# A nanobody against a phage head-tail connector protein

The starting design was a 120-residue nanobody modelled against a gp6-like head-tail connector protein from a phage of Bacillales.

Target: MNSDIITDELLEEFKDRMKISHSAEDESLKKLLFESYEELQDMCGEFSLETSVTGKGLVMERSRYVYNDATEFFEANFKTALMRLGFKNYLATRGISDGGEEV

Starting nanobody: QVQLQESGGGLVQAGGSLRLSCAASGSISSDNIMGWYRQAPGKQRELVAAIATDGRASYANSVKGRFTISRDNAANTVYLQMNSLKPEDTAVYYCNVVDIVGFRLTGSYWGQGTQVTVSS

This is the structural model for those sequences.
């Protein structure tokens, strides 16, 4: 469940964003991505990396900020996206019957 | 403690309009989600519309195009403009506010409800 949630496909997508072409950091990058996923779920509510495009994107952006020692700027810079993720997760938990979870 | 005061319900003919209001008072976060829910007799309560502080709104498919949610952030008040009302819209309508602190949904507060009755 824990680090297995971070697939090799997600790791390679993240490395492409970061322009990392080696495998020397793969284990630590998977751990970083997992920690970002756990933090965002604690912050914004649970979501699936497989189905939440917004959540996946934020996991990678938080991981990029942490990797570059810029963690303290992530929340301010992504406030709107974080609030939108929370709103989307709120809708998903409220039993919407007619597929009204999309706008 | 947060208190919600709903108003605007009543009896209306099919095809008519009503405007619901709900004012929130007390210690409410500046970031929150306001929503309208409804419960008809014998049915589960359902989300009708919700609106975030930035104005992003979502609607149940059954009310899209007929209902409009809006909010006044300075007054912590949410509105539901209900047009083209149908008998199946008959329900008790509840206001809900969910607080957001540090991006986390932390509190949920409910009004007492207001009856909307749509006659044929």

The nanobody sat on a largely helical surface. Its I33, A50, A52 and S58 gathered around target F87, while I33, V98 and L105 met target Y90. Framework Y37 hydrogen-bonded to target Y90 and R94, and the CDR3 residues F103 and R104 reached toward target M43 and D42.

All structures and binding effects here are computed estimates that await experimental confirmation. Residues are numbered sequentially along each chain, not by an antibody scheme. Each variant swapped nanobody residues in the working design, the best so far, and was compared with it.

## D31W and D54E

D31 in CDR1 rested on target M83, and D54 in CDR2 grazed target R84. The predicted verdict on this pair was little change in binding, so neither was kept. The pose shifted and W31 added contact with target K79, but E54 remained peripheral.

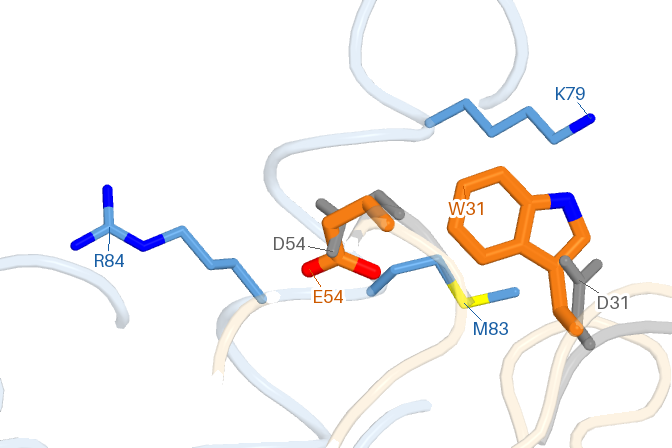
D31W and D54E near target K79, M83 and R84, with old side chains gray, new ones orange and target residues blue. The close-ups each come from a single predicted structure, whose polar contacts are dashed; the discussion ignores those that don't recur across predictions.

## Y59F and R104I

Y59 in CDR2 had no steady target contact, whereas R104 formed a salt bridge with target D42 and hydrogen-bonded to its backbone. Once both swaps were introduced, predicted binding became far weaker, with no reliable pose. Isoleucine cannot pair with a carboxylate, a plausible cause, although Y59F may have contributed.

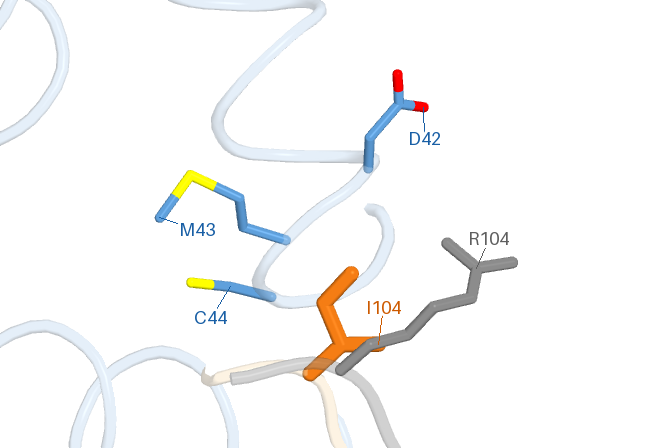
R104I beside target D42, M43 and C44.

## F103R and R104S

F103 nestled among target M43, E75, K79, L82 and M83, next to the salt bridge from R104. With both replaced, predicted affinity fell sharply and the model found no convincing placement. The pair probably cost both a nonpolar anchor and a charge partner.

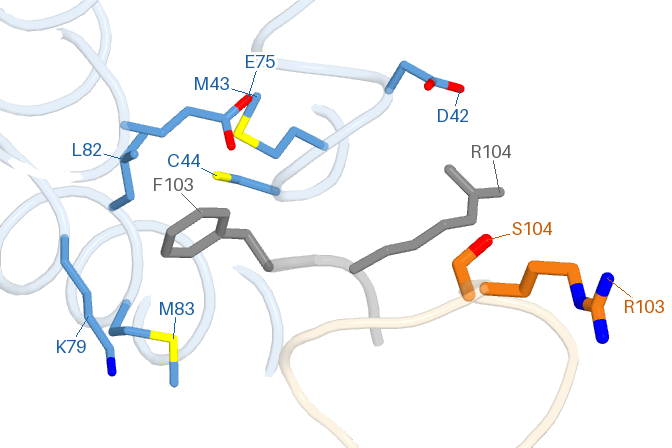
F103R and R104S overlaid on the working design's pose, near target D42, M43, K79 and M83.

## R56S

R56 in CDR2 lay against target F87 and the similarly charged R84. The swap appeared neutral for predicted binding and was set aside. Serine retained the F87 contact, and relief from repulsion may have balanced the lost packing on R84.

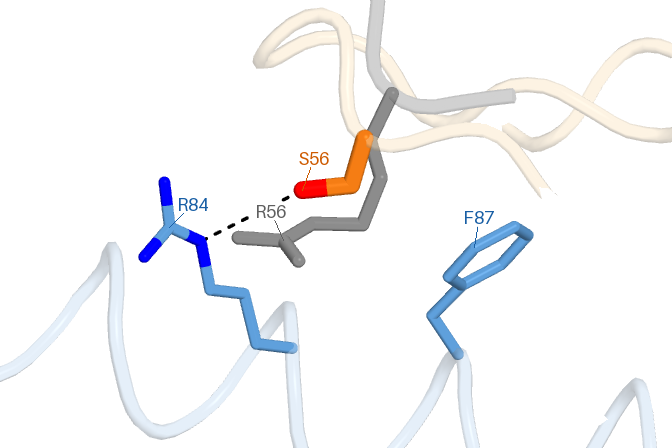
R56S beside target R84 and F87.

## N96K and F103V

Nanobody N96 only brushed target Y90, while F103 occupied the pocket around target M43 and L82. In this variant, the modelled interaction was strongly disfavoured and the pose uncertain. Valine may be too short to fill the pocket, though the new lysine could also be responsible.

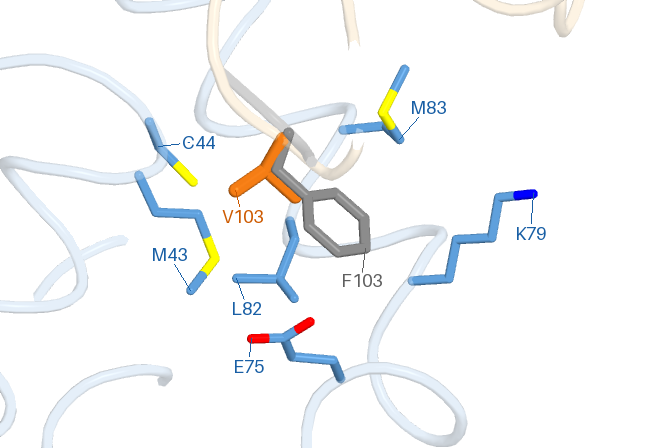
F103V overlaid on the working design's pose, among target M43, K79, L82 and M83.

## V98T and L105R

Both CDR3 residues leaned on target Y90. The prediction was greatly enhanced binding, and this variant became the working design. In a shifted pose, T98 only skimmed Y90, while R105 lay against it despite the nearby positive charge of target R94. Nanobody R104 lost its backbone hydrogen bond but gained a salt bridge to target E39 and packing on M43. This repositioning may explain the gain, which neither swap could claim alone.

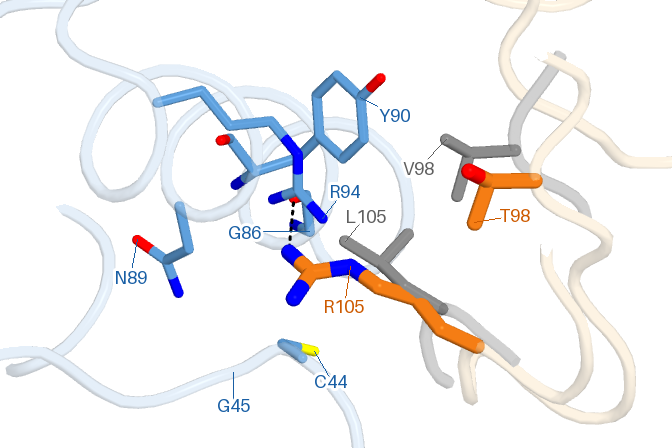
V98T and L105R near target G86, N89, Y90 and R94.

## D31E and S58G

D31 touched target M83. In the current pose, S58 in CDR2 met target L91 and hydrogen-bonded to target D98. With these swaps, the nanobody became a tighter predicted binder, and both were carried forward. E31 kept the M83 contact, G58 lightly touched target F87, L91, I96 and D98, and nanobody D54 gained a salt bridge to target R84. Glycine may have let CDR2 settle more comfortably, but its effect was not isolated.

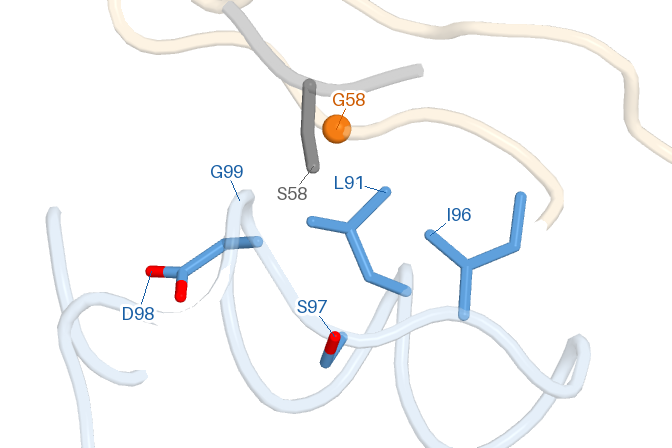
S58G beside target L91, I96 and D98.

## E31M and G58V

E31 rested on target M83, and G58 faced the stretch around target L91 and I96. Predicted affinity dropped steeply, leaving no dependable pose. A branched valine may have crowded the space at 58, although losing the charge at 31 could also have mattered.

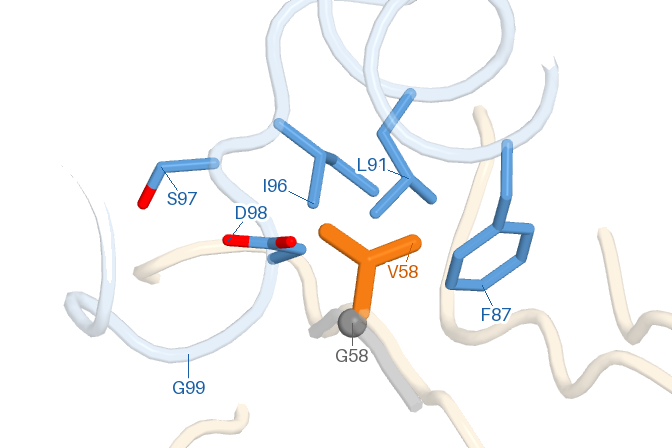
G58V overlaid on the working design's pose, near target F87, L91, I96 and D98.

## N96D and F103Y

Nanobody N96 still grazed target Y90, and F103 filled its pocket. Together these swaps appeared to hurt predicted binding. Y103 kept the pocket contacts and added a hydrogen bond to the backbone of target E75, but the salt bridge from D54 to target R84 disappeared. Burying a hydroxyl, or adding a charge at 96, may have cost more than the new bond returned.

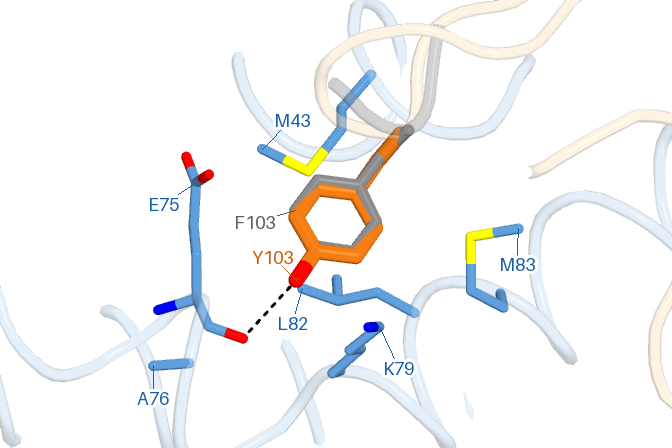
F103Y among target M43, E75, K79, L82 and M83.

## I100N

I100 in CDR3 packed against target M83. This single swap strongly disfavoured the modelled interaction. Asparagine made no steady contact, and nanobody R105 lost its hold on target Y90. The nonpolar isoleucine probably both covered the methionine and supported the loop's shape.

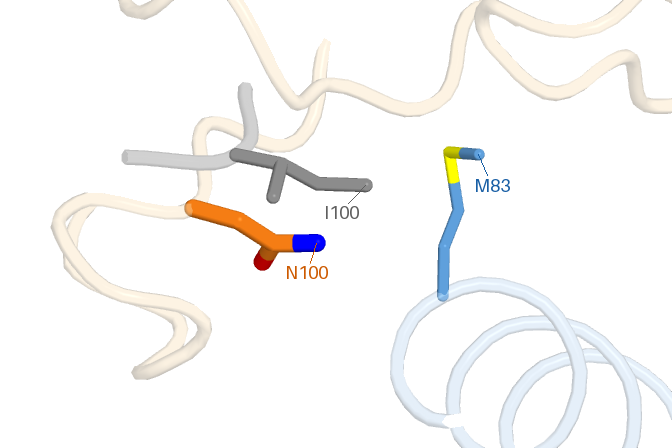
I100N beside target M83.

## A57S

A57 in CDR2 made glancing contact with target F87 and D98. Predicted binding was essentially unchanged, and alanine stayed. Serine still only grazed F87, suggesting that its hydroxyl had little to do at this edge.

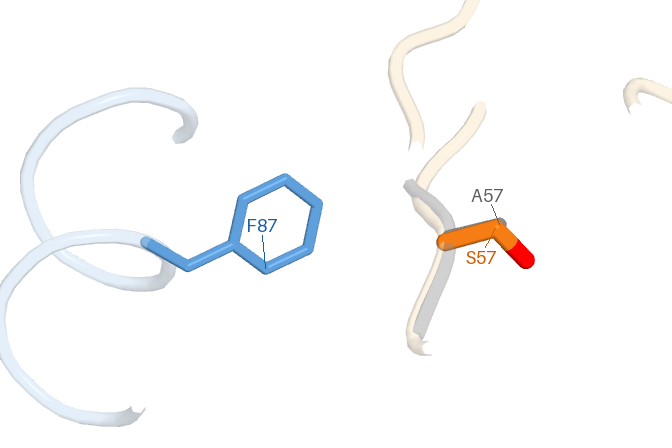
A57S beside target F87.

## T98S and R105K

T98 skimmed target Y90. R105 lay on that ring and hydrogen-bonded to the backbones of target C44 and G86. Once both were swapped, the nanobody became a weaker predicted binder. S98 remained marginal, K105 had no steady contact, and D54 lost its salt bridge to target R84. Threonine's methyl group or arginine's flat, hydrogen-bonding tip may have been missed.

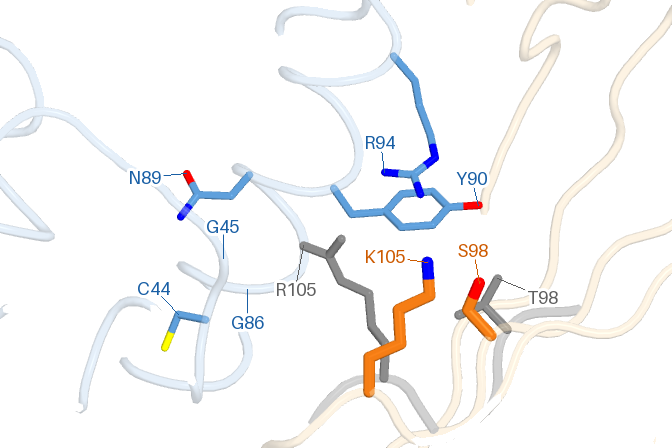
T98S and R105K near target C44, G86, Y90 and R94.

## R56G and T98Y

R56 touched target R84 and F87 and now formed a salt bridge with target D98, while nanobody T98 sat beside target Y90. Predicted affinity fell heavily. G56 kept only a trace of contact with F87. Y98 packed on Y90, but nanobody R105 lost that contact and R104 left target M43. The bulky tyrosine may have displaced CDR3, though glycine could also have loosened CDR2.

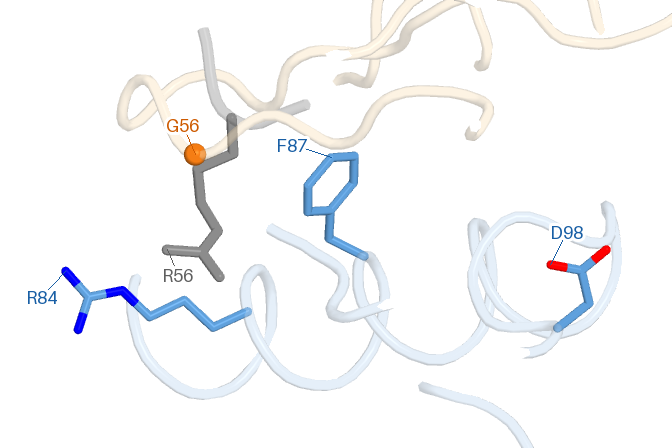
R56G near target R84, F87 and D98.

## R56S in the updated design

This swap again removed the arginine that touched target R84 and F87 and now paired with target D98. It again looked neutral for predicted binding and was not kept. Serine held the F87 contact, so the salt bridge seemed dispensable. This pointed toward T98Y in the preceding variant, without clearing glycine.

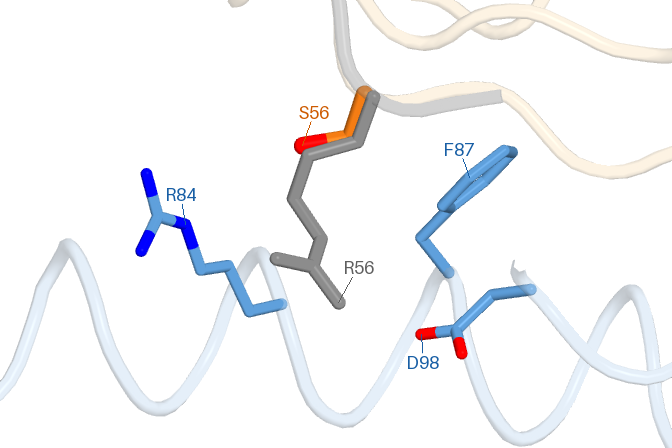
R56S near target R84, F87 and D98.

## R105L

R105 lay on target Y90, near R94, and bonded to the backbones of target C44 and G86. With leucine restored, the modelled interaction was largely unaffected, and arginine stayed. L105 scarcely reached Y90, and D54 lost its salt bridge to target R84, so neither contact appeared essential. By inference, T98 may have mattered more to the earlier gain, although the design had changed since then.

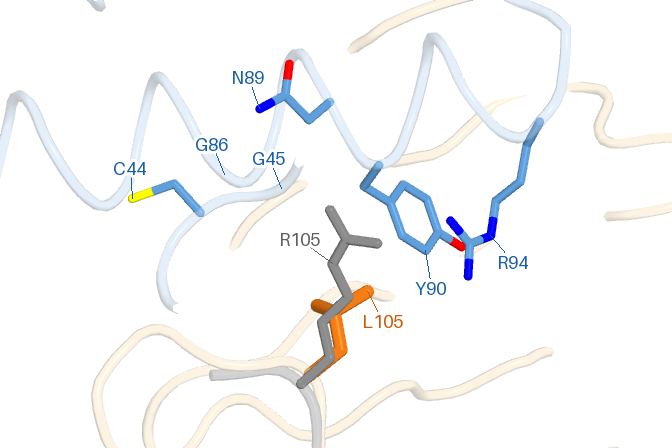
R105L near target C44, G86, Y90 and R94.

## A52L

A52 in CDR2 touched only target F87. The predicted result was stronger binding, and the swap was kept. Leucine reached target M83 and R84 as well as F87, probably filling space that alanine had left empty. Nanobody E31 also gained a salt bridge to target K79, and R105 a hydrogen bond to target N89.

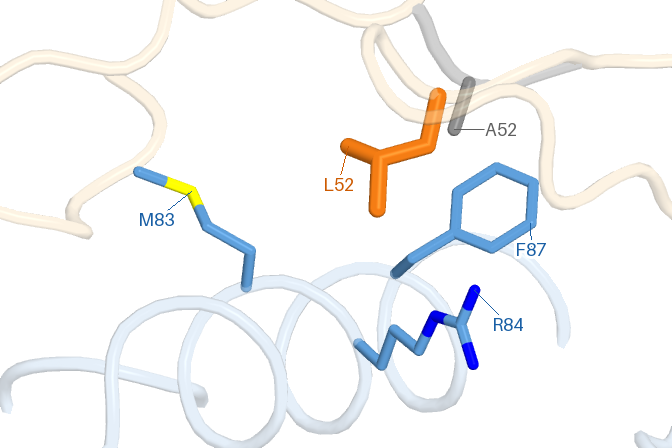
A52L among target M83, R84 and F87.

## The final design

The best design carried D31E, A52L, S58G, V98T and L105R. It had a confidently modelled interface and was predicted to bind far better than the starting nanobody.

Final nanobody: QVQLQESGGGLVQAGGSLRLSCAASGSISSENIMGWYRQAPGKQRELVAAILTDGRAGYANSVKGRFTISRDNAANTVYLQMNSLKPEDTAVYYCNVTDIVGFRRTGSYWGQGTQVTVSS

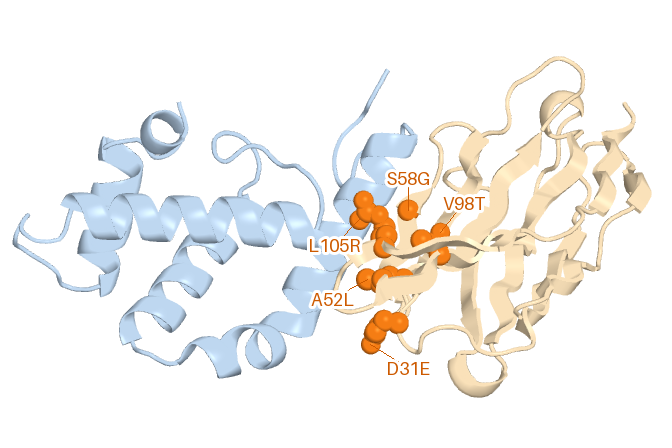
The final complex, with the target pale blue, the nanobody pale orange and side chains that differ from the start shown as orange spheres.

## What this target wants from a binder

The predictions favour nonpolar cover over target M83, F87 and Y90. Single swaps gave the clearest evidence, supporting leucine at nanobody position 52 and isoleucine at 100. Paired swaps suggest keeping phenylalanine at 103, in the pocket around target M43 and L82, and arginine at 104, facing target E39 and D42. Nanobody I33 and Y37 also met the central aromatic surface but were never varied.

The favoured designs had glutamate at nanobody 31, near target K79, with glycine at 58 and threonine at 98, although none of these was tested alone. Positions 56 and 57 tolerated serine, and 105 tolerated leucine.

The predictions argue against a polar replacement for I100 and, less directly, against bulk at 58 or 98 and against replacing F103 or R104. An extra hydrogen bond or salt bridge did not reliably improve predicted binding, and close nonpolar fit appeared to be the better guide.